Mutating a nanobody against a DUF5611 family protein

The target is a DUF5611 family protein from Methanomicrobiales: MEEFEVKRGSTKDLASRIPIELSRHFGCEPEPAGGGFAIAYGAIRRLIATPGPEGKTLRVEIETDPSVDDDAVILDTIRKRNAFLEGATGFSSKERVKRSKKKAGA

The binder starts as this nanobody: QVQLQESGGGLVQPGGSLRLSCAASGSILSIFDVGWYRQAPGKQRELVAAILLGTYLKYADSVKGRFTISRDNAKNTVYLQMNSLKPEDTAVYYCTAFNLGDGLSYWGQGTQVTVSS

Structure prediction before any mutation:
């Protein structure tokens, strides 16, 4: 399970935005799961996204499908996972790295 | 600034084993897909092993069954266990954090692995 910081201003509505961002980026209907929502897509057998306390973090758990060995499917899955994370949290991967360094060094 | 630091390289006899470690700064292993690349003299860098989407393991055909990639999130470290080493495994091995969708990649300094016949 991975935990991602959510941008200030995006925390309040995180729980309601999770299924919207999942549907928008993966193109499939999410199902309710454990206080959040789940999808299956491409190389992902199951992705569960849940809001952390007060919507300050996004919790994501991914189980992958090892039977998928098509590189194009894997790449497409990665791109959609990245787009979902940016949409839901408000931070790009580059921004998350910058913020991670600040926490470690501050 | 992302920092990746490899260790564990060295000289080993054919059939031997080495374990490479990659210490990452911050939470880089939870942000990026991670992997190991290698480059032998006069050759292009090639993927050795990667962990994609947190749990999907990808290996080059030449190392399948001999090498195992793993990570320890608590230690912010990626490992490459290399067994049954061959002279053709001789190369500089690089730890890499990357995001294929965004084109971002970060590379360590590399660690030399030499398998003497």
């Amino acid at each position: 399970m991975e935990e991602f910081e959510v941008k200030r201003g995006s925390t309040k509505d995180l729980a309601s935005r999770i299924p919207i961002e999942l549907s928008r980026h993966f193109g499939c209907e999410p199902e309710p799961a454990g206080g959040g929502f789940a999808i299956a897509y491409g190389a992902i057998r199951r992705l569960i996204a849940t809001p952390g306390p007060e919507g300050k973090t996004l919790r994501v758990e991914i189980e992958t499908d090892p039977s998928v060995d098509d590189d194009a499917v894997i790449l497409d899955t990665i791109r959609k996972r990245n787009a979902f994370l940016e949409g839901a949290t408000g931070f790009s991967s580059k921004e998350r790295v910058k913020r991670s360094k600040k926490k470690a060094g501050a | 600034q992302v920092q990746l630091q490899e260790s564990g390289g060295g000289l080993v006899q054919p059939g031997g084993s080495l374990r490479l470690s990659c210490a990452a700064s911050g939470s880089i292993l939870s942000i990026f897909d991670v992997g190991w690349y290698r480059q032998a003299p006069g050759k292009q860098r090639e993927l050795v092993a990667a962990i994609l989407l947190g749990t999907y393991l990808k290996y080059a055909d030449s190392v399948k069954g001999r090498f195992t990639i793993s990570r320890d999130n608590a230690k912010n470290t990626v490992y490459l266990q290399m067994n049954s080493l061959k002279p053709e495994d001789t190369a500089v091995y690089y730890c890499t954090a990357f995001n294929l969708g965004d084109g971002l990649s970060y590379w360590g300094q590399g660690t030399q692995v030499t398998v003497s016949s």

The site spans target helices carrying I74, I78, R81, S93 and V97, and neighbouring strands carrying E2 and T64. The binder's CDR1 lies against target V97 and forms a salt bridge to R81. CDR2 covers target T64, I74 and I78, while CDR3 reaches N82 and K94. Numbering is sequential along each chain, with no antibody scheme. All structures and binding outcomes here are computed predictions, not measurements.

The first candidate changes I to S at position 28, G to S at position 54 and S to G at position 105, and is predicted to improve binding. None of the old residues has a stable contact. Now binder S28 makes a backbone-to-backbone hydrogen bond with target S100, binder S54 bonds to target E2, and binder G105 stays uninvolved. The added polar contacts may explain the gain, though no mutation is tested alone. All three enter the baseline.

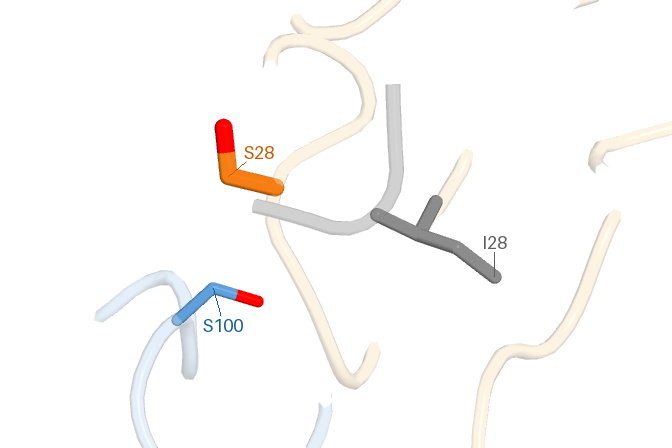
I to S at position 28 beside target S100, with the old side chain gray, the new one orange and target residues blue. Only one of the repeated predictions is pictured each time, with dashes for its possible hydrogen bonds; the text counts only contacts that most of the models share.

Changing I to S at position 31 is predicted to impair binding. The isoleucine rests against target F4, V97 and S100, whereas serine only grazes F4 and S100. A small polar group probably leaves this largely hydrophobic patch poorly covered.

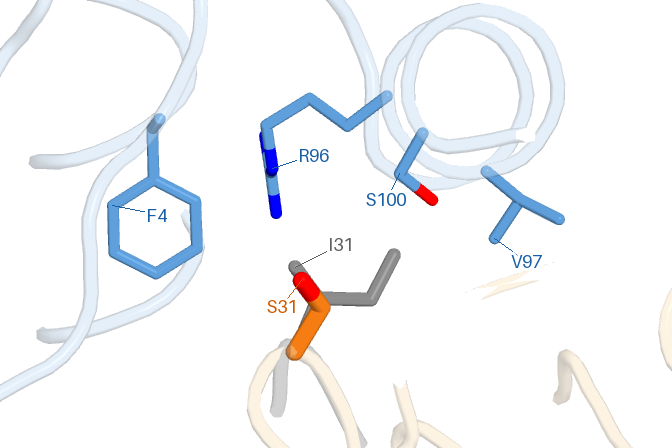
I to S at position 31, with target F4, R96, V97 and S100.

Next, Y to S at position 56 is predicted to impair binding severely. The CDR2 tyrosine lies across target T64, D65, P66, V68 and I74 and hydrogen-bonds to the V68 backbone. Serine retains only the T64 contacts, and neighbouring binder T55 loses hydrogen bonds too. Serine appears too short to span the target's loop and helix.

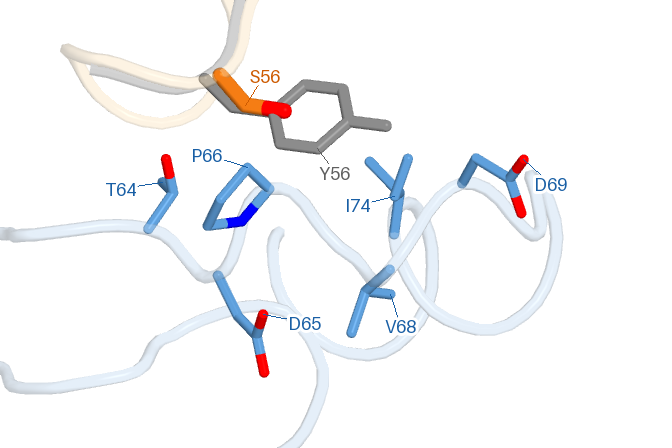
Y to S at position 56, with target T64, P66, V68 and I74.

A candidate combining L to Y at position 53, Y to N at position 56 and L to P at position 104 greatly impairs predicted binding. The original residues cover target T64, I74, I78 and K94, among others. The mutant cannot be placed reliably on the target, so its contacts offer no explanation.

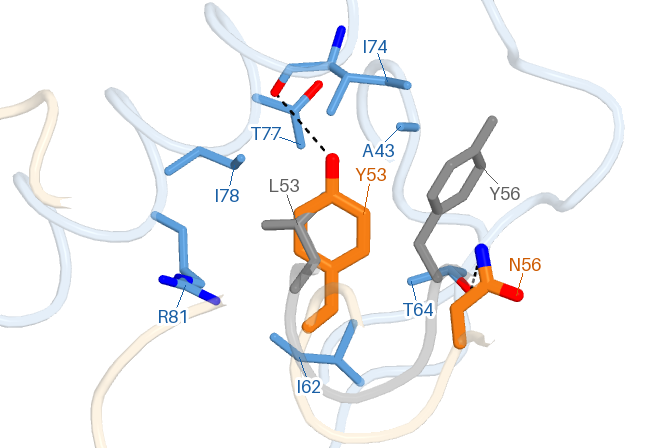
L to Y at position 53 and Y to N at position 56, with target T64, I74, I78 and R81.

With I to L at position 31, D to E at position 33 and Y to H at position 56, predicted binding is about the same. Binder L31 still meets target F4, and binder E33 keeps the salt bridge to target R81. Histidine preserves most of the tyrosine's packing and its bond to the target V68 backbone. Similar chemistry seems to do similar work, and the baseline stays.

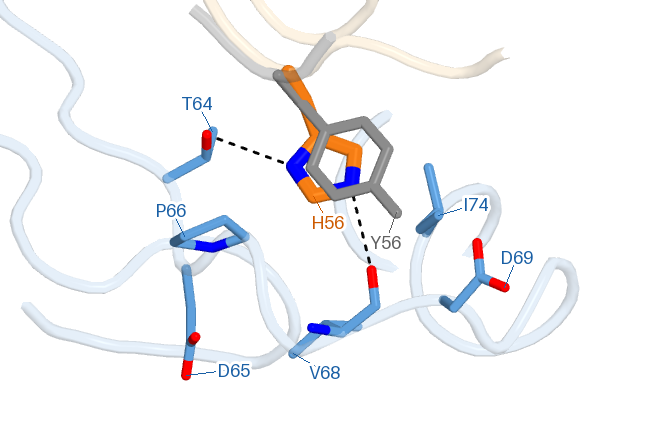
Y to H at position 56, with target T64, P66, V68 and I74.

Together, S to R at position 30, L to F at position 53 and N to Y at position 99 are predicted to impair binding sharply. Binder R30 gains a salt bridge to target E2, and binder Y99 trades a bond to target N82 for packing against S93 and V97. Binder F53 reaches target I44 and I62 but leaves R81, while binder T55 and Y56 lose backbone hydrogen bonds with target T64. The larger ring may push CDR2 off that strand, although its effect is not isolated.

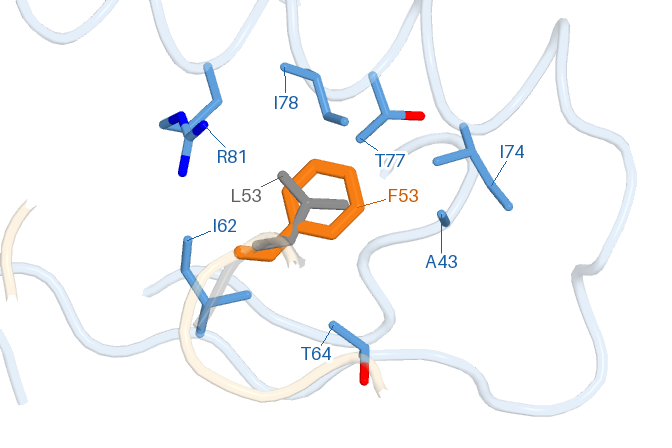
L to F at position 53, with target I62, T64, I78 and R81.

Mutating G to S at position 26, Y to L at position 56 and L to M at position 104 leaves predicted binding essentially unchanged. Binder position 26 remains peripheral, and binder M104 adds target V97. Binder L56 gives up the target loop but holds T64 and I74, suggesting that a ring is not essential in this combination. None of these is kept.

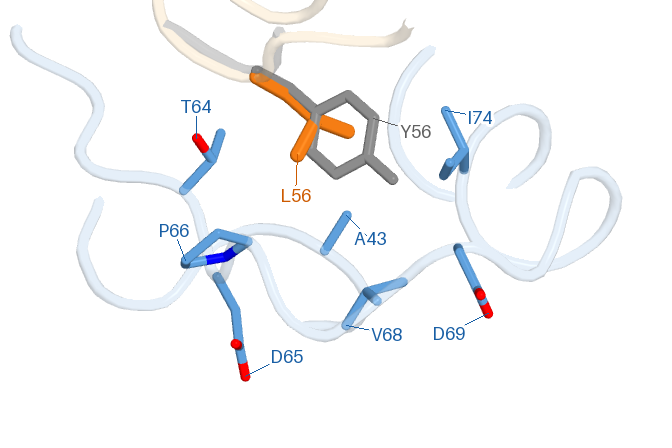
Y to L at position 56, with target T64, P66, V68 and I74.

On its own, L to K at position 52 is predicted to impair binding. The leucine only brushes target T64 and I74, while lysine lies against target I78. The likely cost is placing a charge on a hydrophobic helix face with no acidic partner.

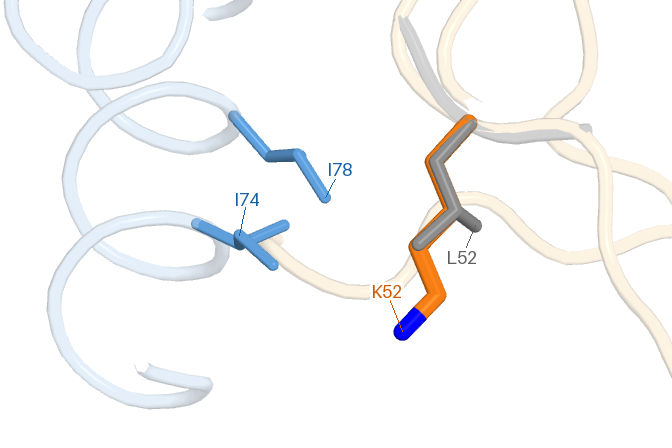
L to K at position 52, with target I74 and I78.

In CDR3, N to Q at position 99, G to Y at position 101 and Y to L at position 106 impair predicted binding. Binder Q99 loses the hydrogen bond to target N82, and position 106 loses its faint contact with target V97. Binder Y101 settles against target L75 and I78, but binder L100 comes off I78, so the new ring may merely displace existing packing.

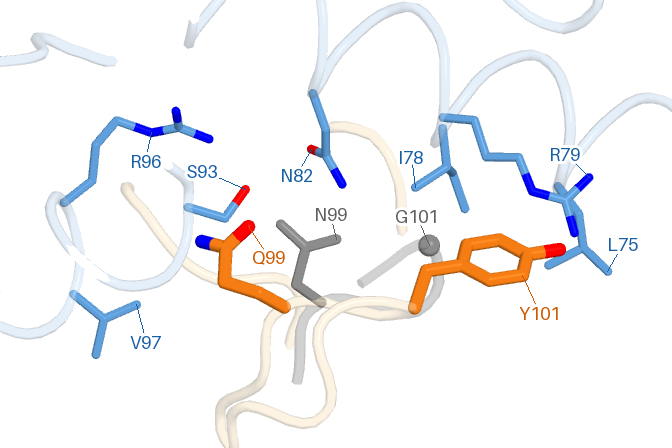
N to Q at position 99 and G to Y at position 101, with target L75, I78, N82 and S93.

The candidate with D to E at position 33, S to D at position 54 and Y to Q at position 106 is predicted to impair binding. Binder E33 still pairs with target R81, and binder Q106 has no lasting contact. Binder D54 loses the serine's bond to target E2, plausibly because the acids repel. CDR1 also loses hydrogen bonds to target S100, so the cause may be shared.

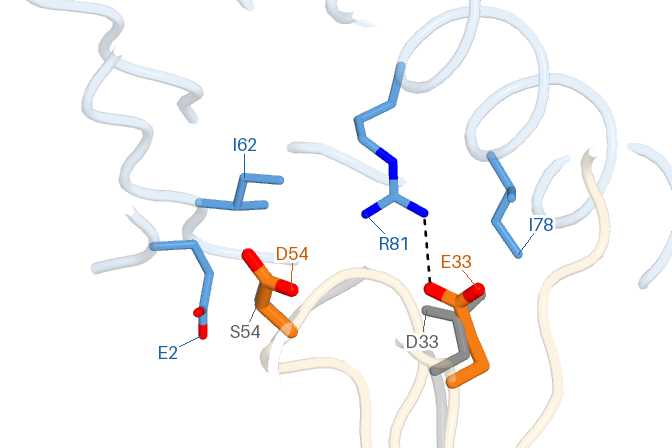
D to E at position 33 and S to D at position 54, with target E2, I62 and R81.

Changing G to L at position 26 makes little difference to predicted binding. Glycine skims target K101 and K102, and leucine only skims K101. The added side chain seems to find little to hold and is not retained.

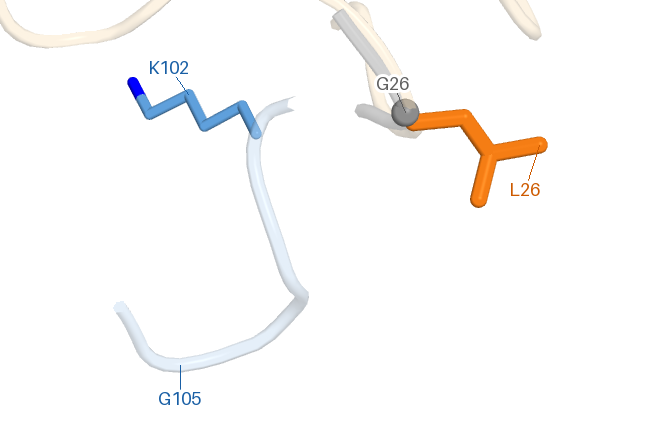
G to L at position 26, with target K102 and G105.

When G to L at position 26 comes with S to L at position 30 and G to T at position 101, the set is predicted to impair binding strongly. Each gains contacts: binder L26 with target S100 and K101, binder L30 with target E2, and binder T101 with target R79 and N82. Meanwhile binder S28, L100 and D102 lose contacts with target S100, I78 and S93, respectively. Since L26 is neutral alone, the other mutations or the combination probably bear the cost.

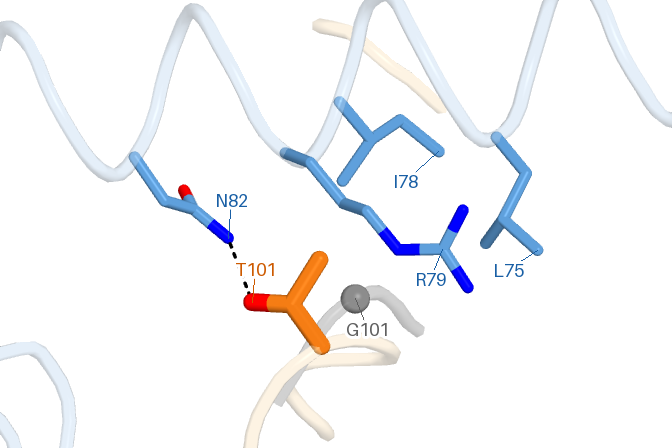
G to T at position 101, with target L75, I78, R79 and N82.

The single mutation N to V at position 99 is predicted to improve binding. Asparagine hydrogen-bonds to target N82. Valine instead sits against target S93, and the backbone of binder L100 takes over the bond to N82. A compact nonpolar residue may let CDR3 seat better. That backbone bond is no guarantee, as it also appears in the unfavorable candidate containing Y99. V99 joins the baseline.

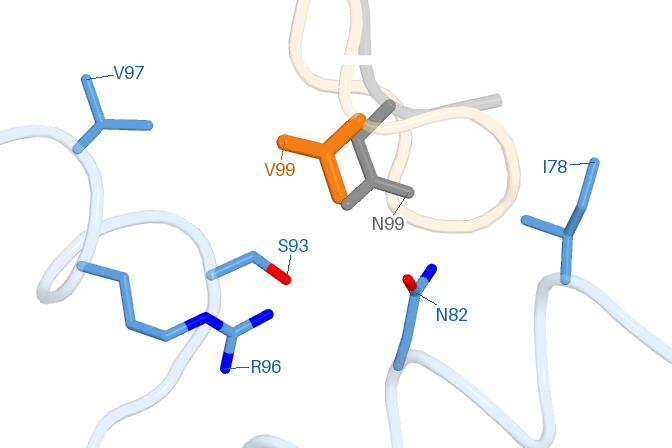
N to V at position 99, with target N82, S93, R96 and V97.

In CDR1, S to Y at position 28, S to M at position 30 and D to E at position 33 improve predicted binding. Binder Y28 keeps a backbone bond to target S100, lies against K103 and A104, and bonds to the K103 backbone. Binder M30 makes fuller contact with target E2, and binder E33 maintains the bridge to target R81. The tyrosine's reach along the helix is a plausible contributor, and all three are carried forward.

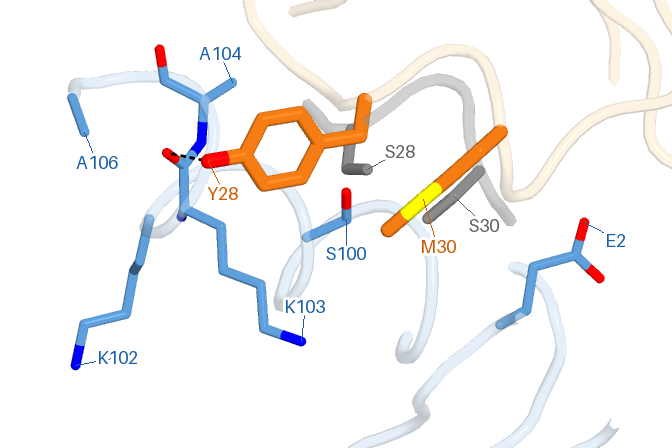
S to Y at position 28 and S to M at position 30, with target E2, S100, K103 and A104.

Changing L to I at position 53 is predicted to impair binding severely. Both isomers touch target I44, T64, T77 and I78, but isoleucine gains I62 and loses R81, as phenylalanine does. Binder D102 also leaves target N82. The contact changes are modest for so large an effect, which suggests that this pocket is sensitive to side-chain shape.

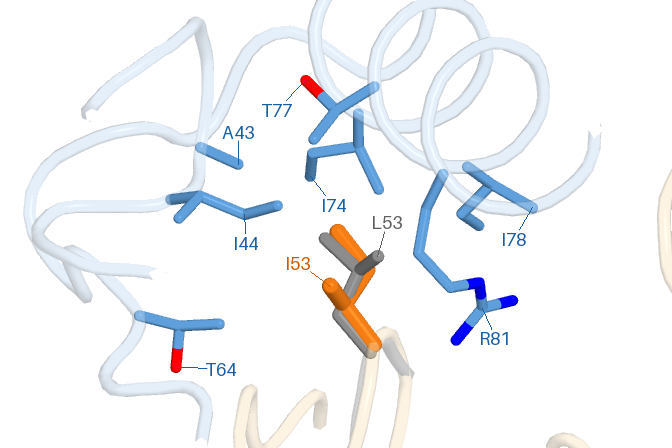
L to I at position 53, with target I44, T64, T77, I78 and R81.

With Y to K at position 56, L to F at position 100 and L to Y at position 104, predicted binding is greatly impaired. The binder shifts, and its K56 only brushes target D69, D71 and I74, losing the tyrosine's hold on T64 and the loop. Binder F100 keeps the leucine's contacts, while binder Y104 exchanges target S93 for V97. The clearest loss is at position 56, though the effects cannot be separated.

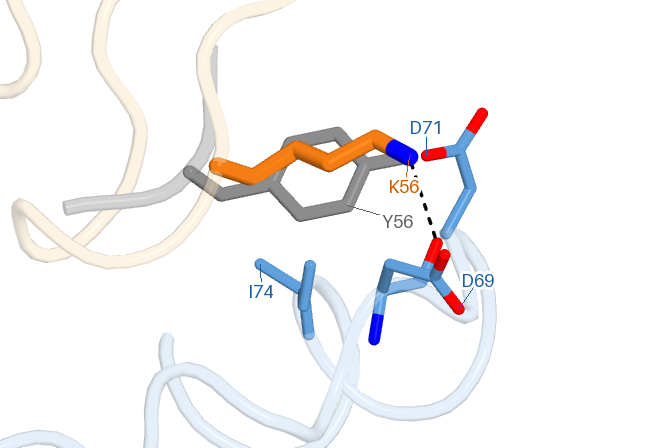
Y to K at position 56, with target D69, D71 and I74 and the old binder laid onto the new pose.

Combining T to H at position 55, Y to L at position 56 and L to F at position 100 is predicted to impair binding heavily. Binder H55 touches target I62 but lacks the threonine's hydrogen bonds to T64. Binder L56 still meets target T64 and I74, now without its backbone bond, and binder F100 loosens from target I78 and N82 as the binder moves. Because L56 is tolerated earlier with T55 present, losing the bonds to target T64 is a reasonable suspect.

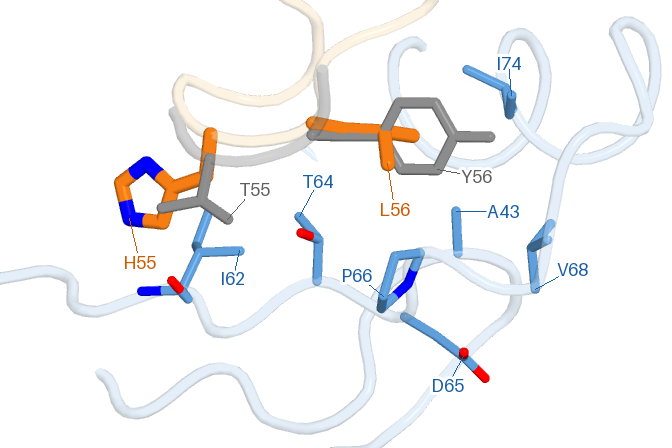
Y to L at position 56 and T to H at position 55, with target I62, T64, P66 and I74.

A candidate carrying F to L at position 32, T to S at position 55 and K to Y at position 58 sharply impairs predicted binding. Binder L32 no longer reaches target V97, and binder Y58 forfeits the salt bridge to target D71. Binder S55 bonds to the side chain of target T64 but no longer to its backbone. These scattered losses may add up.

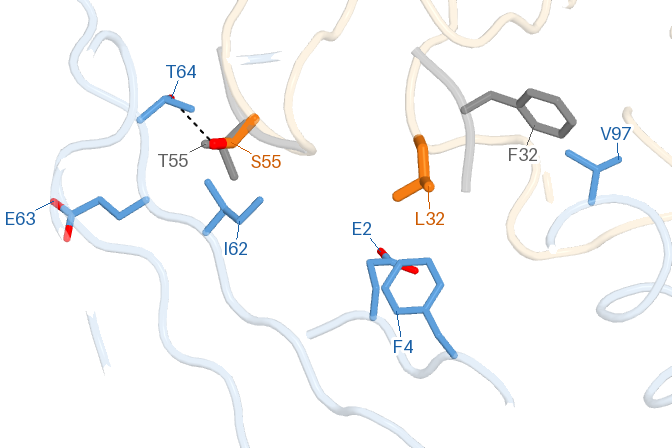
T to S at position 55 and F to L at position 32, with target F4, I62, T64 and V97.

Reverting M to S at position 30 leaves predicted binding about level. Methionine rests against target E2 and serine hardly reaches it, so that contact seems dispensable. The earlier CDR1 gain therefore more likely comes from binder Y28, E33 or both. The baseline keeps M30.

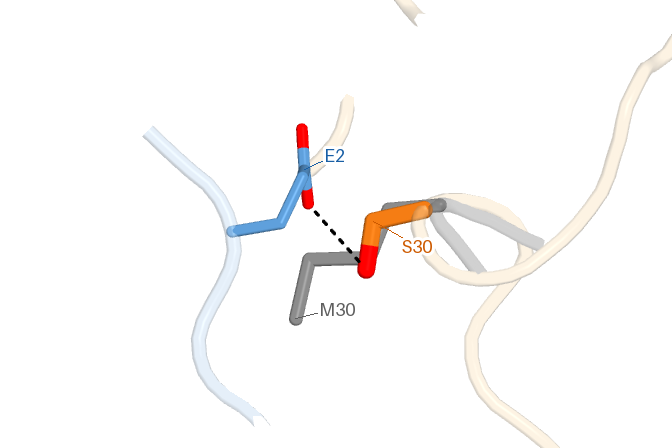
M to S at position 30, with target E2.

The best design carries Y28, M30, E33, S54, V99 and G105, and is predicted to bind far better than the starting nanobody: QVQLQESGGGLVQPGGSLRLSCAASGSYLMIFEVGWYRQAPGKQRELVAAILLSTYLKYADSVKGRFTISRDNAKNTVYLQMNSLKPEDTAVYYCTAFVLGDGLGYWGQGTQVTVSS

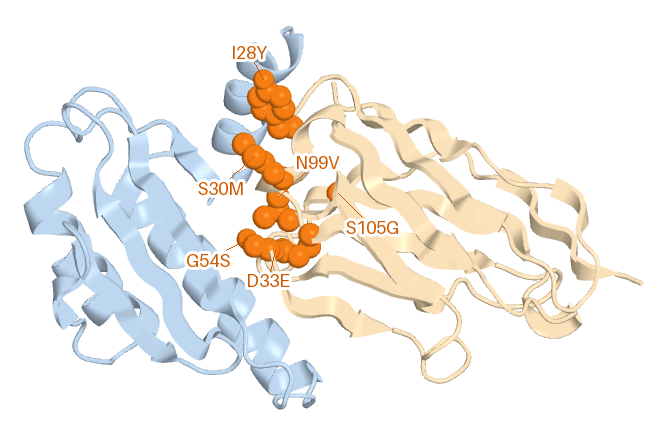
The final complex, with the target pale blue, the binder pale orange and side chains that differ from the start as orange spheres.

Against this target, the predictions favor a closely fitted CDR2. That means leucine at binder position 53 against target T77, I78 and R81, and threonine at 55 bonding to target T64. Position 56 favors a side chain that packs against both target T64 and I74, with tyrosine retained and histidine or leucine tolerated in some combinations. Evidence from grouped mutations also supports binder S54 beside target E2 and binder K58 opposite target D71.

In CDR1, the predictions favor hydrophobic I31 and F32 over the target's F4 and V97 patch, either acid at 33 facing target R81, and probably tyrosine at 28. In CDR3 they favor a compact valine at 99, with the binder L100 backbone bonding to target N82. They disfavor serine at binder position 31 or 56, lysine at 52, even an isomer of leucine at 53, and combinations that add bulk at the expense of the hydrogen bonds to target T64.